# Fitting a nanobody to a charged patch on YhbS

This site on YhbS, a predicted N-acetyltransferase from Actinomycetes, mixes arginines and acidic residues with small nonpolar patches. A binder has to cover those patches while giving the charged groups it buries something in exchange for their water.

Target: MHASLTIRPCLPADAEYVVALKERTMRPDLERLGRWHAERSRTRVLAAFSIEHTRIIELDGEPVGSVSLRPTDEAWWLELFYLEPSTQGRGVGSAVLERLLAETDATGATVRLDVLQGSRARSLYERHGFVFDSEDEIDVFLVRRPAA

Starting nanobody: EVQLVESGGGLVQPGGSLTLSCAASGFTIRYSGMAWYRQAPGKKRELVAGINSDGNAFYMDSVKGRFTISRDNAKNSVYLQMNSLRAEDTAVYYCATPGPLGSGLRFLGEYSYLWGQGTLVTVSS

Every structure and outcome here is a computational prediction, with no laboratory measurement behind it. Numbering is sequential along each chain, not by an antibody scheme. All mutations are in the nanobody, and each mutant is compared with the current lead, initially the starting design.

## Ser53Asn and Ser103Gly

With Ser53Asn in CDR2 and Ser103Gly in CDR3, predicted binding is reduced. Position 53 only grazes the target either way, while Gly103 gives up serine's hydrogen bond and packing with target Glu74. That loss may be the cause, but the mutations are not tested separately.

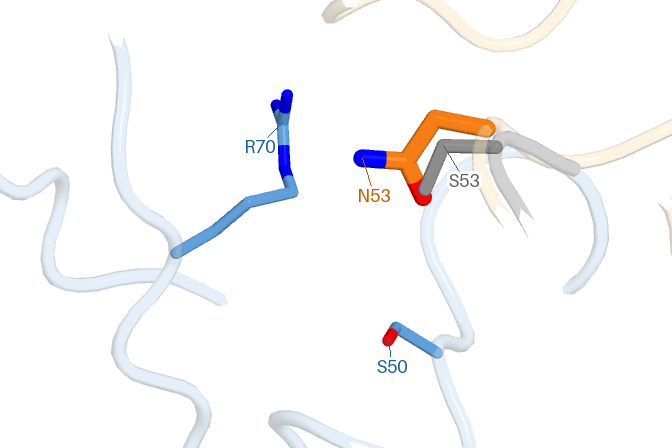
Ser53Asn near target Ser50 and Arg70, with the old side chain gray, the new one orange and target residues blue. Dashes in these pictures mark polar contacts in a single prediction; only those that persist from model to model count as bonds in the text.

## Tyr31Phe and Asn52Tyr

Predicted affinity falls sharply with Tyr31Phe in CDR1 and Asn52Tyr in CDR2. In the lead, Tyr31 hydrogen-bonds to target Asp73, and Asn52 to the backbone of target Phe49. The mutant has no reliable modelled placement, so a missing hydroxyl at 31 and crowding at 52 are only possibilities.

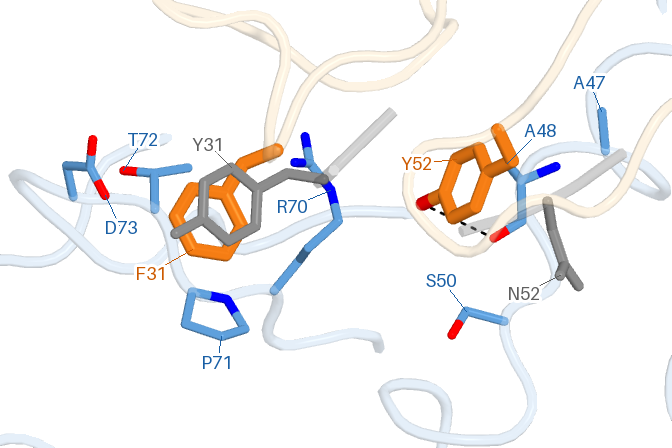
Tyr31Phe and Asn52Tyr with target Ala47, Ser50 and Arg70 through Asp73.

## Asn52Ile and Gly109Tyr

Asn52Ile with Gly109Tyr in CDR3 is predicted to impair binding severely. Again the binding geometry is uncertain. Isoleucine cannot make asparagine's side-chain hydrogen bond, and tyrosine may not fit where the Gly109 backbone bonds to target Arg44.

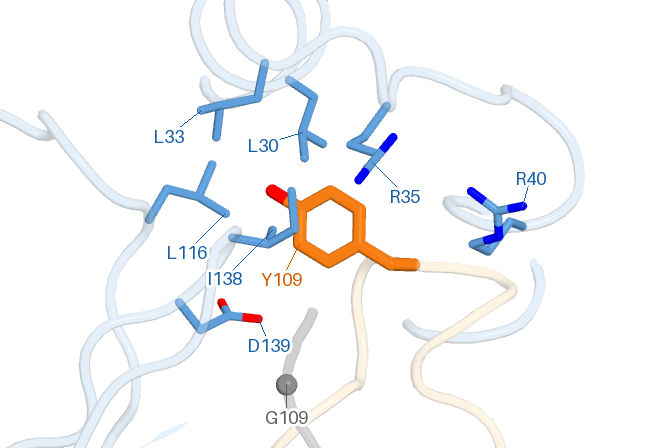
Gly109Tyr laid onto the earlier design's pose, among target Leu30, Arg35, Arg40 and Asp139.

## Arg30Ser

Arg30Ser in CDR1 leaves predicted binding essentially unchanged. The salt bridge to target Asp73 disappears and serine finds no lasting partner, suggesting that this charge pair contributes little. The lead keeps Arg30.

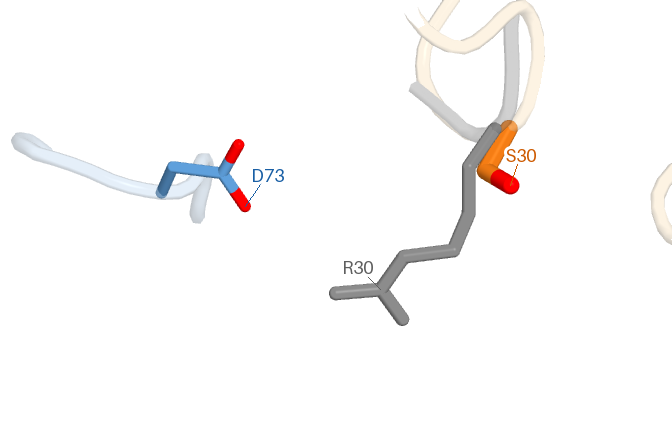
Arg30Ser beside target Asp73.

## Tyr31Ala

The modelled interface deteriorates badly with Tyr31Ala. The backbone hydrogen bond to target Arg70 survives, but packing along target Pro71, Thr72 and Asp73 is lost, as is the hydrogen bond to Asp73. A methyl group is apparently too small to cover this stretch.

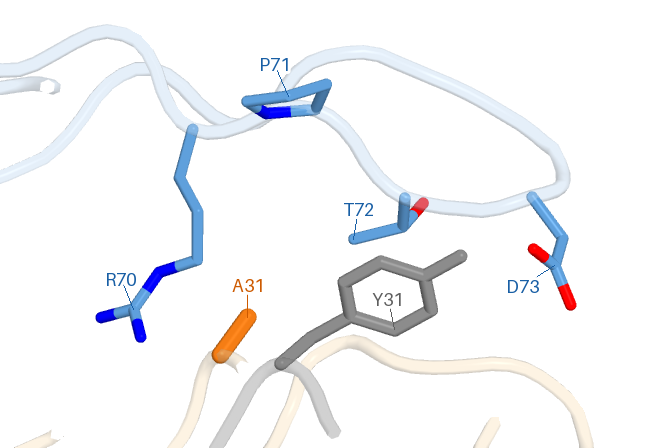
Tyr31Ala with target Arg70, Pro71, Thr72 and Asp73.

## Pro98Leu

Predicted affinity rises sharply with Pro98Leu in CDR3. Proline rests against target Arg44 and Ala47; leucine keeps the Ala47 contact and adds a backbone hydrogen bond to Arg44. Binder Tyr111 also gains hydrogen bonds to target Arg40 and the Arg35 backbone, although binder Tyr113 loses its packing against Arg44.

Proline's ring constrains the backbone, so removing it may let the loop settle more favorably. This mutant becomes the current lead.

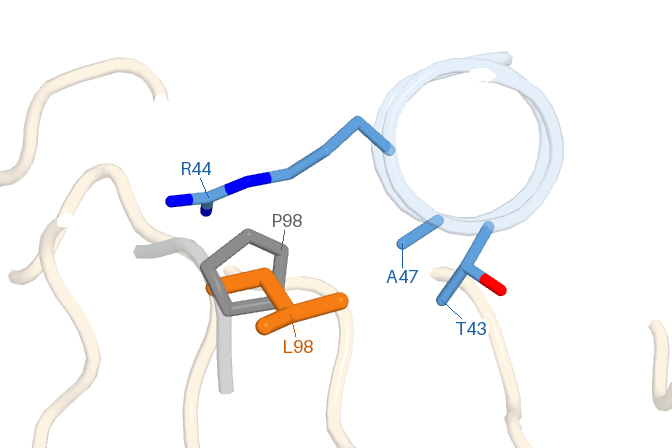
Pro98Leu next to target Thr43, Arg44 and Ala47.

## Tyr113Val

For Tyr113Val in CDR3, the predicted effect is neutral. Tyrosine now only skims target Arg40 and Arg44, so there is probably little to lose when valine makes no persistent contact. The lead retains Tyr113.

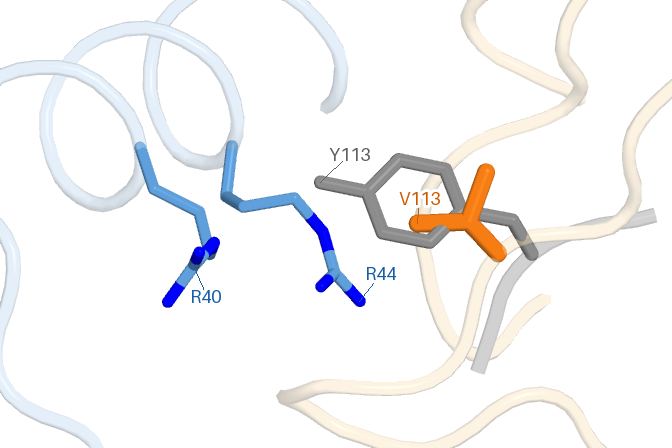
Tyr113Val near target Arg40 and Arg44.

## Gly104Arg and Glu110Asn

Together, Gly104Arg and Glu110Asn in CDR3 are predicted to impair binding. Gly104 has a backbone hydrogen bond to target Glu74. Glu110 forms a salt bridge with target Lys22, lies against Leu30 and makes backbone hydrogen bonds to Arg44 and Asp139. Neither replacement holds a steady contact. Asparagine is shorter than glutamate and neutral, which plausibly hurts, though Arg104 may share the blame.

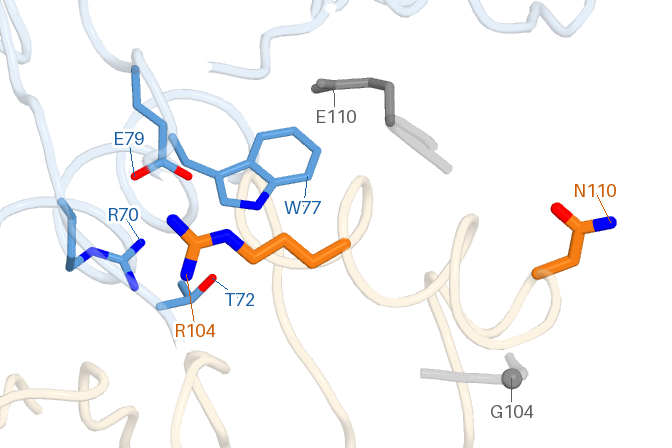
Glu110Asn and Gly104Arg, with the old binder laid onto the new pose, near target Arg70, Thr72, Trp77 and Glu79.

## Tyr31Ser and Ser103Tyr

Predicted binding is reduced by Tyr31Ser with Ser103Tyr. Ser31 touches target Thr72 and bonds to Arg70 through its backbone, but lacks tyrosine's contacts with Pro71 and Asp73. Tyr103 finds no stable partner. The result fits a need for a large side chain at 31 without isolating it.

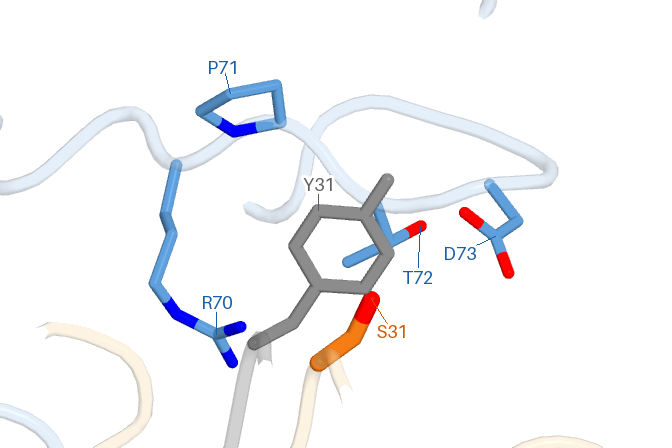
Tyr31Ser alongside target Arg70 through Asp73.

## Phe58Leu and Ser103Pro

Phe58Leu in CDR2 with Ser103Pro has a strongly negative predicted effect. Phe58 spans target Thr43, Leu46 and Ala47 on a helix, whereas leucine reaches only Leu46. Pro103 does rest against target Glu74. Poorer helix coverage, a stiffer CDR3 or both could be responsible.

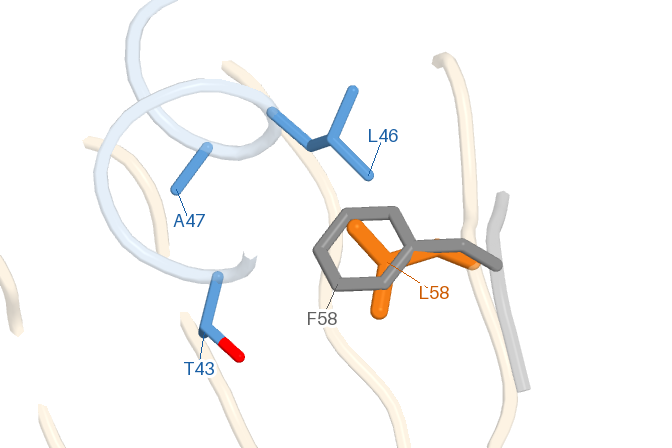
Phe58Leu facing target Thr43, Leu46 and Ala47.

## Asn52Thr and Phe107Pro

The modelled interface improves with Asn52Thr and the CDR3 mutation Phe107Pro. Thr52 stays against target Ala47 but loses the bond to the Phe49 backbone. Pro107 sits against target Trp77 and Phe141, as phenylalanine does.

Elsewhere, binder Asp54 gains a hydrogen bond to the target Glu52 backbone, and target Asp73 trades its bonds with binder Arg30 and Tyr31 for one with the Ser103 backbone. These mixed changes offer no clear explanation. Both mutations enter the current lead.

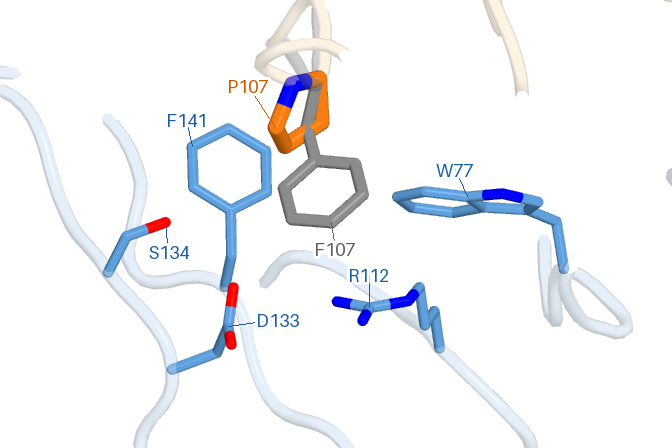
Phe107Pro with target Trp77, Arg112 and Phe141.

## Phe58Tyr

Phe58Tyr makes predicted affinity fall steeply. The ring still meets target Leu46 and Ala47 but loses Thr43. That modest change hardly explains so large a drop; perhaps the added hydroxyl is poorly accommodated against this mostly nonpolar patch.

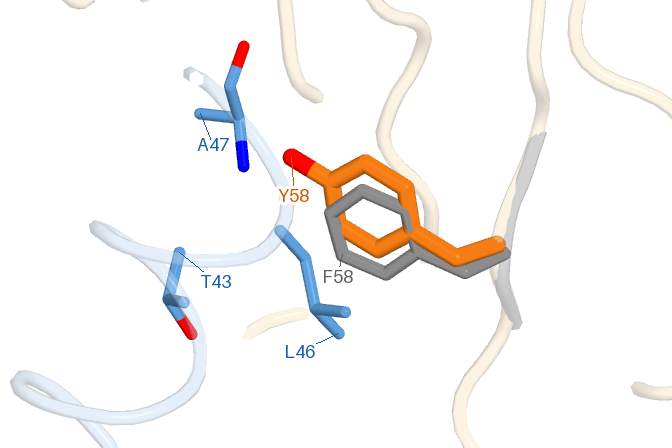
Phe58Tyr beside target Thr43, Leu46 and Ala47.

## Asp54Glu and Ser112Asn

Asp54Glu in CDR2 with Ser112Asn in CDR3 is predicted to improve binding. Glu54 preserves the hydrogen bonds to target Ser50 and the Ile51 and Glu52 backbones, and remains near Glu52's like charge. Asn112 turns a glancing contact with target Asp136 into a hydrogen bond, and binder Leu98 gains packing against target Thr43.

Asparagine's longer reach is a tempting explanation, but neither mutation is isolated. Both are carried forward.

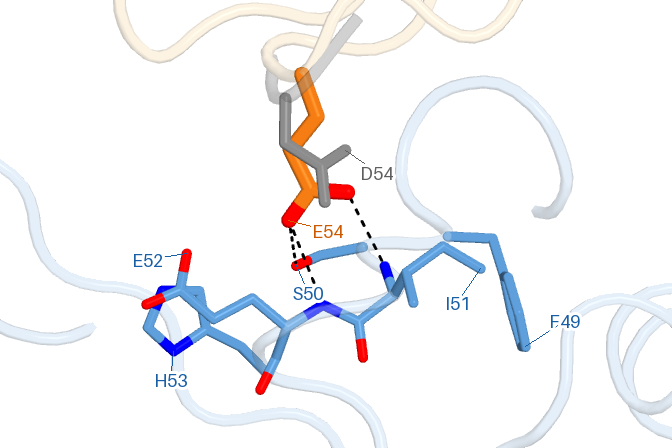
Asp54Glu along target Phe49 through His53.

## Gly33Ala and Tyr111Gly

With Gly33Ala in CDR1 and Tyr111Gly in CDR3, the modelled interface deteriorates. Ala33 gains packing against target Ala47, but position 111 stops covering target Arg35, Arg40 and Ile138. Binder Glu110 also loses its backbone bond to target Arg44. Losing the ring probably outweighs gaining a methyl.

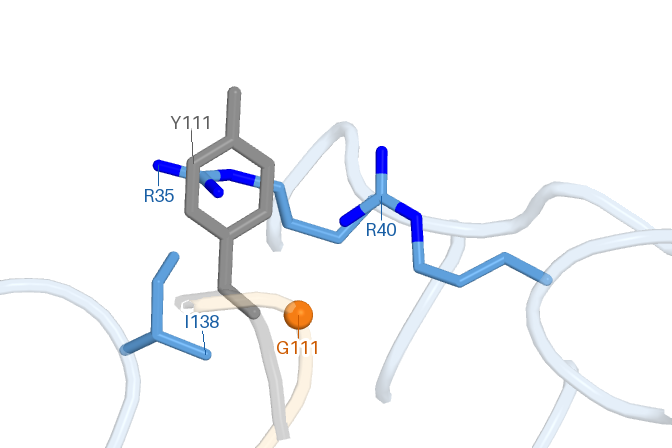
Tyr111Gly among target Arg35, Arg40 and Ile138.

## Gly99Gln and Tyr111Asp

The predicted effect of Gly99Gln and Tyr111Asp, both in CDR3, is negative. Gln99 contacts target Ala48 and hydrogen-bonds to Glu79, while Asp111 forms salt bridges with target Arg35 and Arg40. However, position 111 no longer packs against target Arg40 or Ile138, and binder Leu98 and Pro100 lose packing too. The new polar bonds may not repay that loss and the cost of shedding water.

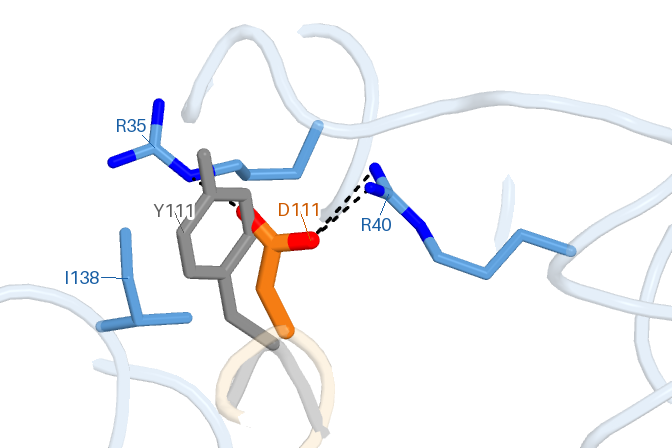
Tyr111Asp with target Arg35, Arg40 and Ile138.

## The resulting design

The best design combines Asn52Thr, Asp54Glu, Pro98Leu, Phe107Pro and Ser112Asn. Its predicted binding is greatly improved over the start, and its interface is modelled with confidence.

Final sequence: EVQLVESGGGLVQPGGSLTLSCAASGFTIRYSGMAWYRQAPGKKRELVAGITSEGNAFYMDSVKGRFTISRDNAKNSVYLQMNSLRAEDTAVYYCATLGPLGSGLRPLGEYNYLWGQGTLVTVSS

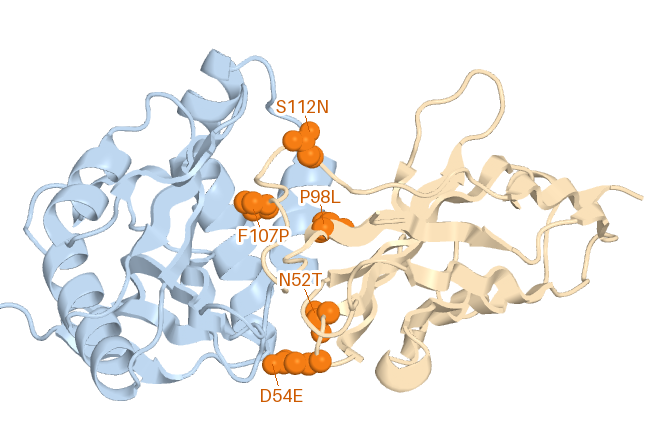
The whole final complex, with the target pale blue, the binder pale orange and side chains that differ from the start as orange spheres.

## What this target wants

The predictions favor three aromatic side chains on the binder: Tyr31 along target Thr72 and Asp73, Phe58 on the helix bearing target Leu46, and, on evidence from double mutants only, Tyr111 across target Arg35, Arg40 and Ile138. Leucine in place of proline at 98, beside target Arg44, is the clearest single gain.

They also favor, less separably, an acidic binder residue at 54 by target Ser50, Glu110 paired with target Lys22, Asn112 reaching target Asp136, and compact Thr52 and Pro107. Binder positions 30 and 113 appear tolerant.

The predictions argue against shrinking binder residue 31 or adding a hydroxyl at 58. More tentatively, they disfavor leucine at 58, bulk at 52 or 109, and trading the ring at 111 for salt bridges.